Client: My starting design is a nanobody against a DUF2004 domain-containing protein from Aerococcus.

Target: MLNAQEYRKAKLIAAEMMDYFFNYRVKDLKLAVSFEADRLVIDLIGSMAEEPADIEEVMDQLQKPRQYEVEEYYEDLLGIREDLLNTEIIAAMIDEATYSFVDGKVQLELIRYIA

Nanobody: EVQLVESGGGVVQPGGSLRLSCAASGFTISSYAMYWYRQAAGIERELIASILPRGRTAYVDSVKGRFTISRDNSENTMYLQMNSLRAEDTGLYYCAKAKYQYIAKPRFRESDVAVWGQGTLVTVSS

Predicted starting complex, target first:
Amino acid sequence: MLNAQEYRKAKLIAAEMMDYFFNYRVKDLKLAVSFEADRLVIDLIGSMAEEPADIEEVMDQLQKPRQYEVEEYYEDLLGIREDLLNTEIIAAMIDEATYSFVDGKVQLELIRYIA
Amino acid sequence: EVQLVESGGGVVQPGGSLRLSCAASGFTISSYAMYWYRQAAGIERELIASILPRGRTAYVDSVKGRFTISRDNSENTMYLQMNSLRAEDTGLYYCAKAKYQYIAKPRFRESDVAVWGQGTLVTVSS
């Protein structure tokens, strides 16, 4: 059975990104959380009239490197602080992210390798 | 039809310079992440440089400070300025258009490329 901390991390990452799109009043949002053999994949797909105004800044923050050595610290911080999870903390916990907005559909994918 | 055409490859001595061009048609290059890859003989293709829609650039360590990726949106063309060339830079250079508008921390799979150019050969010989 997968580590309970990995399920908790997946929930917190997904919830933060859902809140992001909800703040932009996305019309609908489909979320898929997949635990594959060596990775967590989080997909968000939604409908919006216009892409989020700050998405470039969000993607810039997600460029920051993953921080394997401090993940226990960030996880503890996430558990204590439920009010907000900023994209810099998300960046420290993920390996890859992709984003597109085409024909009123937003698509965001986050990948975290579980080693 | 979406096409990418590389040019500017050639033979150069170590320490020399070349400027590669990637002319795009069928799409606007500033709307997608764009990449330069290279492939040396017997080695997998490797990502060496990227440029994002807002103009942010990134490089692998082996080319930092020597190579510069850029684009001219009015000519719909991407460039790679290669300075201080070394024998290890010899290979086939490809430009590539991503499937996605933005990619963060590309741990790169070739499956994320929508369109490849044909490649242009760079030979650095002493």

How does it sit?

Consultant: The structures and outcomes here are all predictions, with no binding measurements behind them. Numbering runs sequentially along each chain, without an antibody scheme. The binder's CDR3 loop lies along a target strand, where binder Q101 and Y102 pair backbones with target Y99, and binder A104 with target A97. Binder K105 hydrogen-bonds to the target backbone at K64, A91 and I94. From CDR2, R54 and R56 form salt bridges with E56 and D60 on a target helix.

Client: The first candidate has R to A at position 54 and R to W at position 109. These arginines pair with target E56 and E96, respectively. What happens?

Consultant: It scores below the starting design, which remains the incumbent. No reliable pose emerges. Losing salt bridges is a plausible cost, though the two substitutions cannot be judged separately.

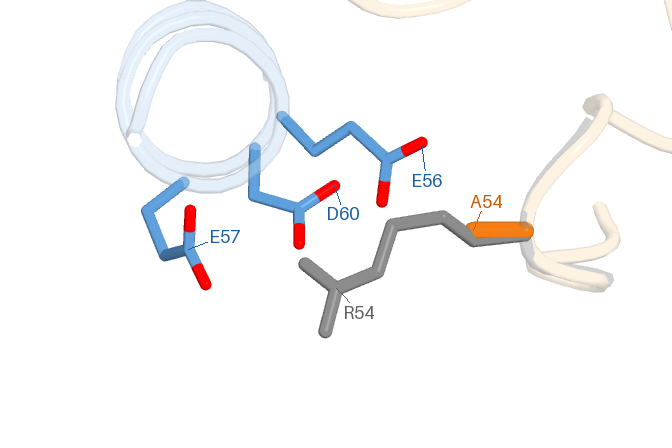
R to A at position 54, overlaid on the earlier pose, with the old side chain gray, the new one orange, and target E56, E57 and D60 blue. Here and below, any dashes link polar atoms that lie close in one sampled model; only those that persist from model to model count as bonds in the text.

Client: What about A to D at position 104 with R to K at position 109? The alanine touches target L62 and Q63, and the arginine pairs with target E96.

Consultant: The calculation disfavors this pair and leaves its placement uncertain. Lysine keeps the positive charge, so I suspect the aspartate, which would be costly to bury beside a leucine.

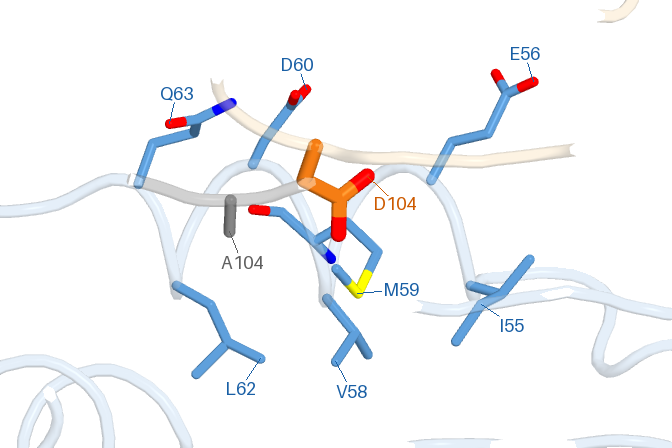
A to D at position 104, overlaid on the earlier pose, near target M59, L62 and Q63.

Client: And Y to L at position 100, where the tyrosine rests against target T98?

Consultant: That is predicted to diminish binding. There is no dependable pose to inspect, but a flat ring may cover this strand better than a branched side chain.

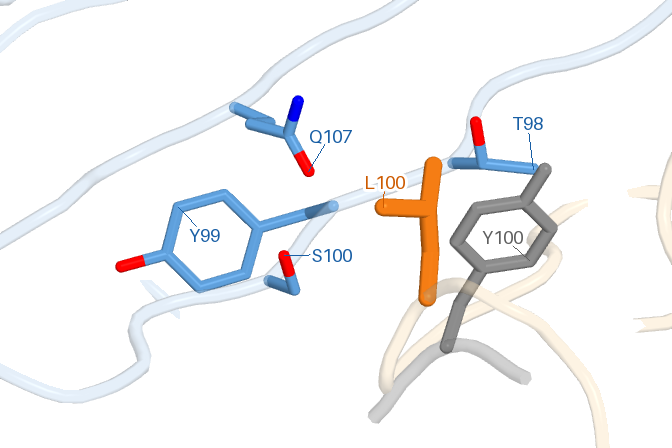
Y to L at position 100, with target T98, Y99, S100 and Q107.

Client: Binder I103 also leans on target T98. How does I to N at position 103 fare?

Consultant: It scores below the incumbent, without a clear docking arrangement. A polar amide probably makes a poor replacement for isoleucine's nonpolar contact.

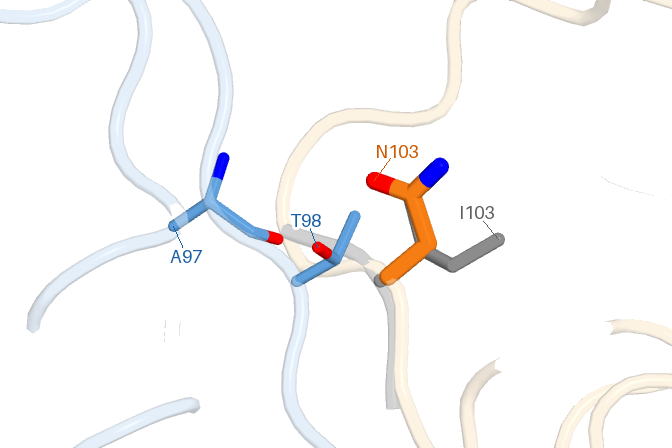
I to N at position 103, beside target A97 and T98.

Client: Next is A to L at position 104, replacing the alanine against target L62 and Q63.

Consultant: This scores above the starting design and becomes the incumbent. Leucine keeps those contacts and the backbone bond while also nestling against target M59 and A97, apparently filling a hydrophobic hollow between helix and strand. Binder Y100 gains contact with target Q107 too.

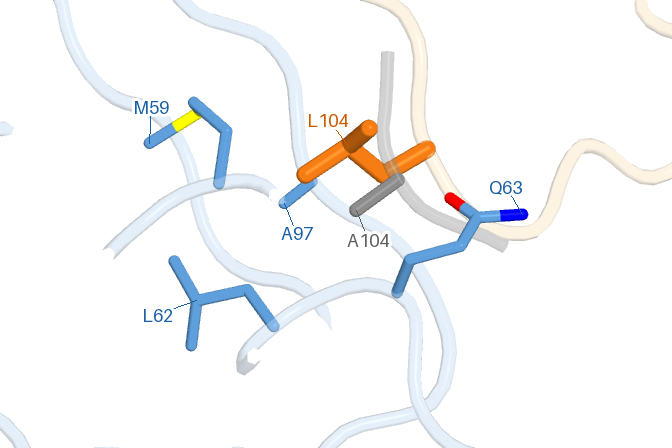
A to L at position 104, among target M59, L62, Q63 and A97.

Client: Suppose we add A to I at position 33 and Q to K at position 101. The alanine has no consistent target contact, while the glutamine hydrogen-bonds with target Y99, S100 and F101.

Consultant: The combination is strongly disfavored, and no trustworthy pose is available to explain why. Neither substitution can be blamed individually.

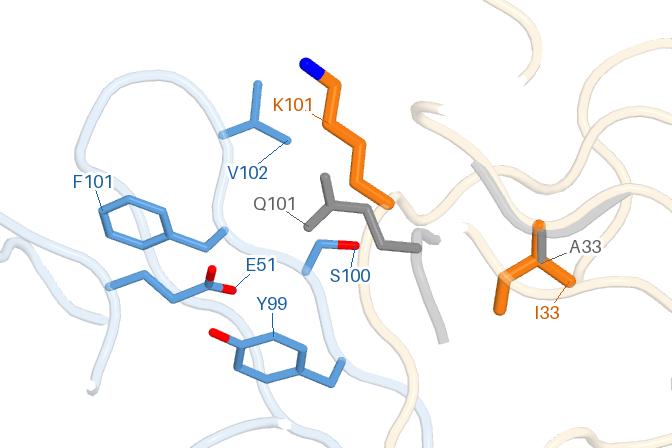
Q to K at position 101 and A to I at position 33, overlaid on the earlier pose, with target E51, Y99, S100 and F101.

Client: What if Q to K at position 101 comes with P to R at position 106? That proline makes no lasting contact with the target.

Consultant: This pair is predicted to boost binding, and both join the incumbent. Binder K101 keeps the backbone bond to target Y99 and forms salt bridges with target E51 and E56, while binder R106 pairs with target E96. Binder Y102 gains a hydrogen bond to target E56, although the bridge from binder R56 to target D60 is among the contacts lost. Matching this acidic surface probably helps, but the credit belongs to the pair.

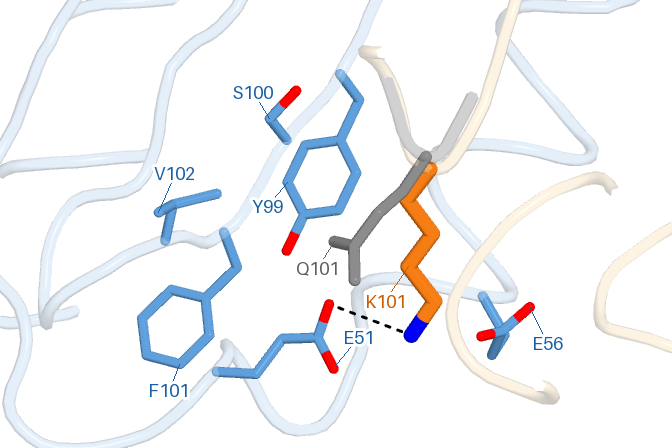
Q to K at position 101, with target E51, E56 and Y99.

Client: Now take R to Y at position 54 and Y to V at position 102. The arginine bridges to target E56 and D60, and the existing tyrosine lies against target E56, M59 and Y99.

Consultant: The candidate scores below the incumbent. Binder Y54 touches target E56 without a charge pair, binder V102 retains only target Y99, and binder K101 loses its bridge to E56. Reduced packing and weaker charge attraction may both contribute.

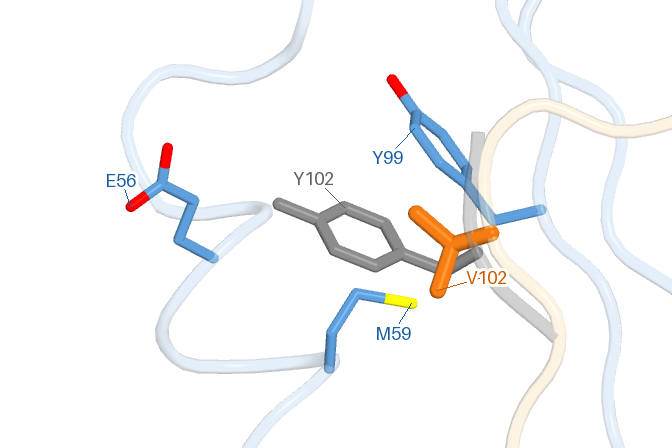
Y to V at position 102, with target E56, M59 and Y99.

Client: How about replacing that same ring alone, with Y to L at position 102?

Consultant: Predicted binding diminishes sharply, and the nanobody cannot be placed with confidence. Hydrophobicity alone seems insufficient here. Tyrosine's reach and hydroxyl may be needed to span from strand to helix.

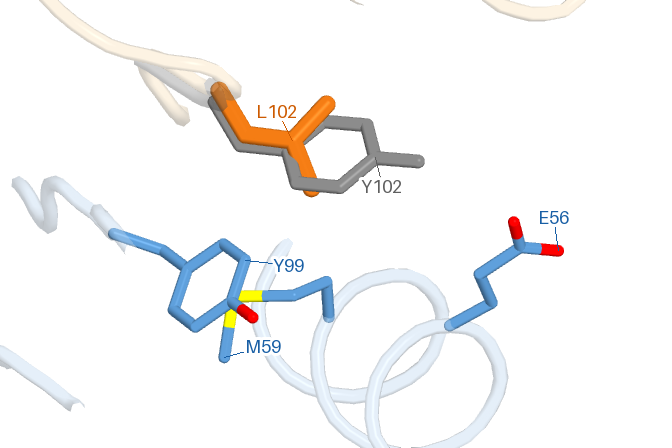
Y to L at position 102, near target E56, M59 and Y99.

Client: And L to Y at position 104? The leucine sits among target M59, L62, Q63 and A97.

Consultant: That scores far below the incumbent, with no settled pose. The hollow that accepts leucine is probably too tight for a rigid ring with a polar tip.

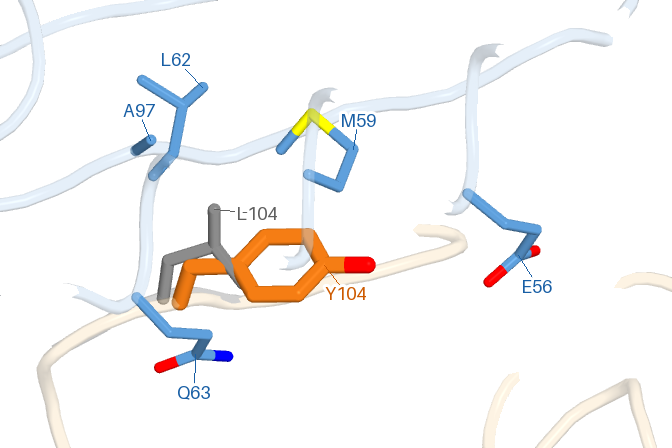
L to Y at position 104, with target M59, L62, Q63 and A97.

Client: Another candidate combines R to Y at position 54 with K to R at position 101. Currently the arginine pairs with target E56 and D60, and the lysine with target E51 and E56.

Consultant: It is disfavored by the calculation. Binder Y54 hydrogen-bonds to target E56, and binder R101 keeps the bridge to target E51, but neither forms a salt bridge with E56. Binder Y102 loses hold of that glutamate as well. The acidic helix may simply be less well matched.

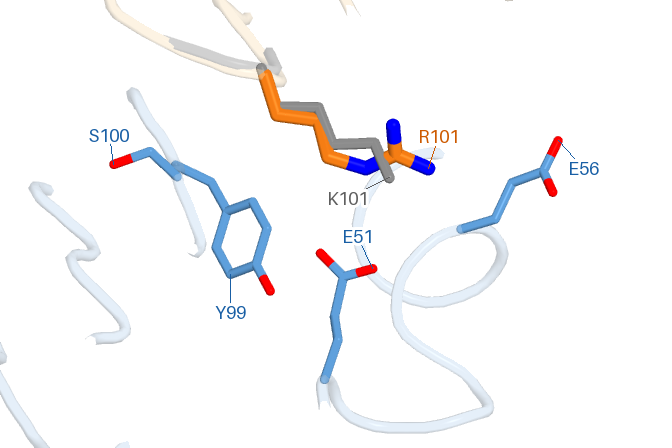
K to R at position 101, with target E51, E56, Y99 and S100.

Client: What does R to Y at position 106 do, given the arginine's salt bridge with target E96?

Consultant: It is predicted to diminish binding greatly. The tyrosine lies against target Q63 instead. Binder R56 regains target D60 and binder R107 touches target E96, but these apparently cannot make up for the missing charge pair.

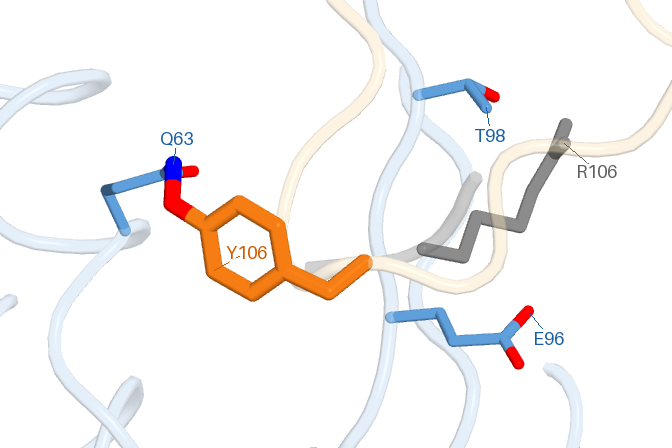
R to Y at position 106, with target Q63, E96 and T98.

Client: Consider Y to K at position 100 with L to F at position 104. The tyrosine covers target T98, and the leucine occupies the hollow by target M59 and L62.

Consultant: Together they score far below the incumbent and yield no credible pose. Phenylalanine may crowd the hollow while lysine gives up the ring's packing, though their shares are unknown.

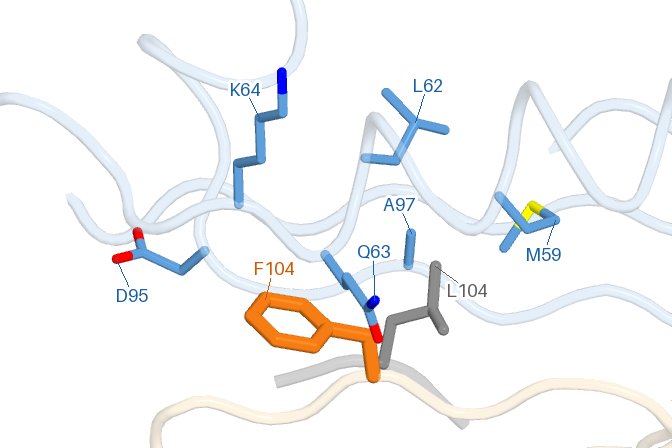
L to F at position 104, with target M59, L62, Q63 and A97.

Client: What about A to I at position 33 by itself? This CDR1 alanine still has no regular partner on the target.

Consultant: The calculation favors it, so it enters the incumbent. Isoleucine has no regular partner either, but neighboring binder Y32 now touches target V102, suggesting an adjustment of the loop. This substitution was strongly disfavored alongside binder K101 before R106 was present, so context appears to matter.

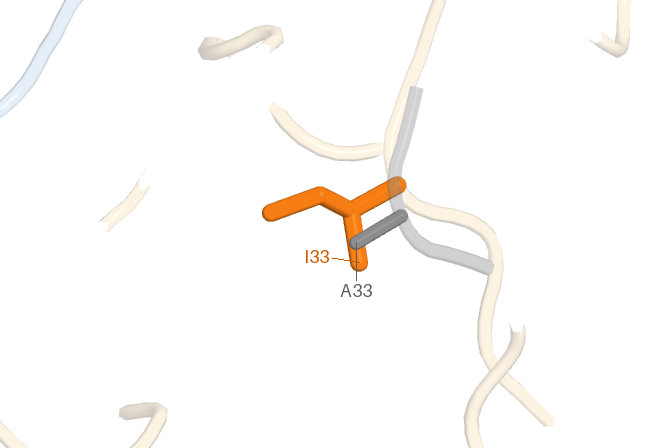
A to I at position 33, with no target residue close enough to draw.

Client: Then there is Y to L at position 102 with L to M at position 104. Both existing residues touch target M59 and pair with the target strand.

Consultant: This is heavily disfavored, and its pose is unresolved. Leucine at 102 was already very costly alone, so we learn little about methionine.

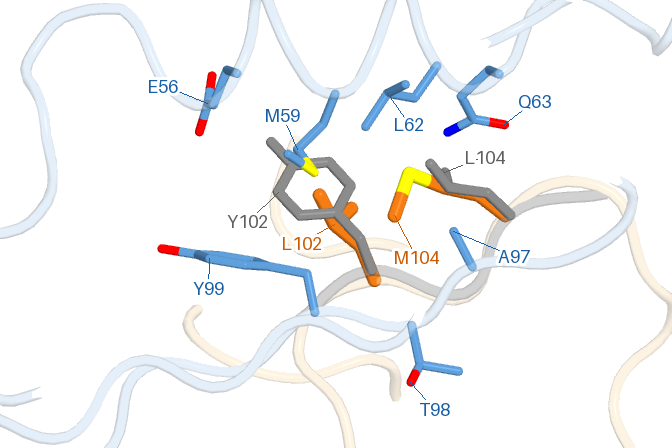
L to M at position 104 and Y to L at position 102, with target E56, M59, L62, A97 and Y99.

Client: And L to T at position 52 with A to S at position 98? Neither existing residue steadily engages the target.

Consultant: The pair scores above the incumbent, and both substitutions are kept. The new residues make no steady target contact either, so the contacts do not explain the gain.

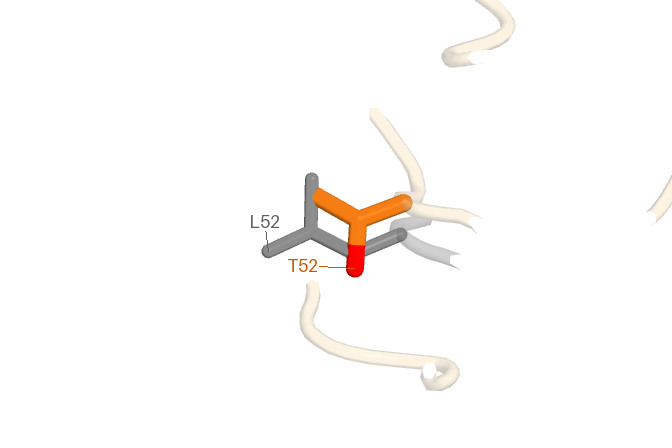
L to T at position 52, with no target residue within drawing range.

Client: Which design comes out best overall?

Consultant: That candidate, which scores far above the start and carries I33, T52, S98, K101, L104 and R106.

Its sequence: EVQLVESGGGVVQPGGSLRLSCAASGFTISSYIMYWYRQAAGIERELIASITPRGRTAYVDSVKGRFTISRDNSENTMYLQMNSLRAEDTGLYYCAKSKYKYILKRRFRESDVAVWGQGTLVTVSS

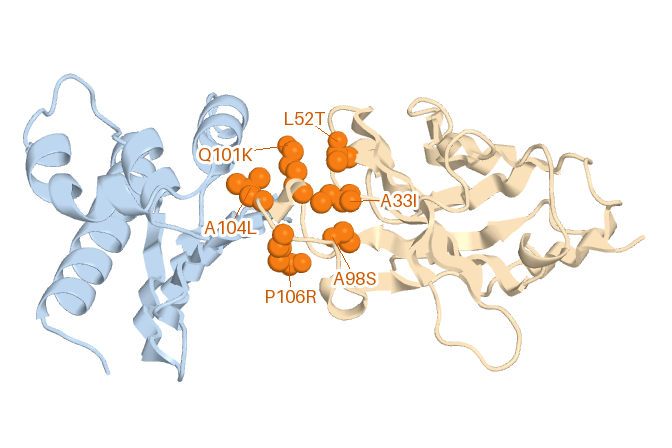
The whole final complex, with the target pale blue, the binder pale orange, and side chains that differ from the start as orange spheres.

Client: So what does this target want from a binder?

Consultant: The predictions favor a CDR3 that pairs its backbone with target A97 and Y99, while binder K105 hydrogen-bonds to nearby target backbone. Along that loop they prefer tyrosines at 100 and 102, nonpolar isoleucine at 103, and a medium-sized aliphatic residue, leucine, at 104.

Around this core they favor positive charge: binder R54 facing target E56 and D60, binder K101 facing target E51, and binder R106 and R109 facing target E96. Binder I33 and the T52 and S98 pair seem to help indirectly.

The calculations argue against trading either tyrosine for leucine, putting asparagine at 103, placing a ring at 104, or removing the charge at 106. Aspartate at 104 and loss of the arginine at 54 also look unfavorable, though that evidence comes only from paired substitutions.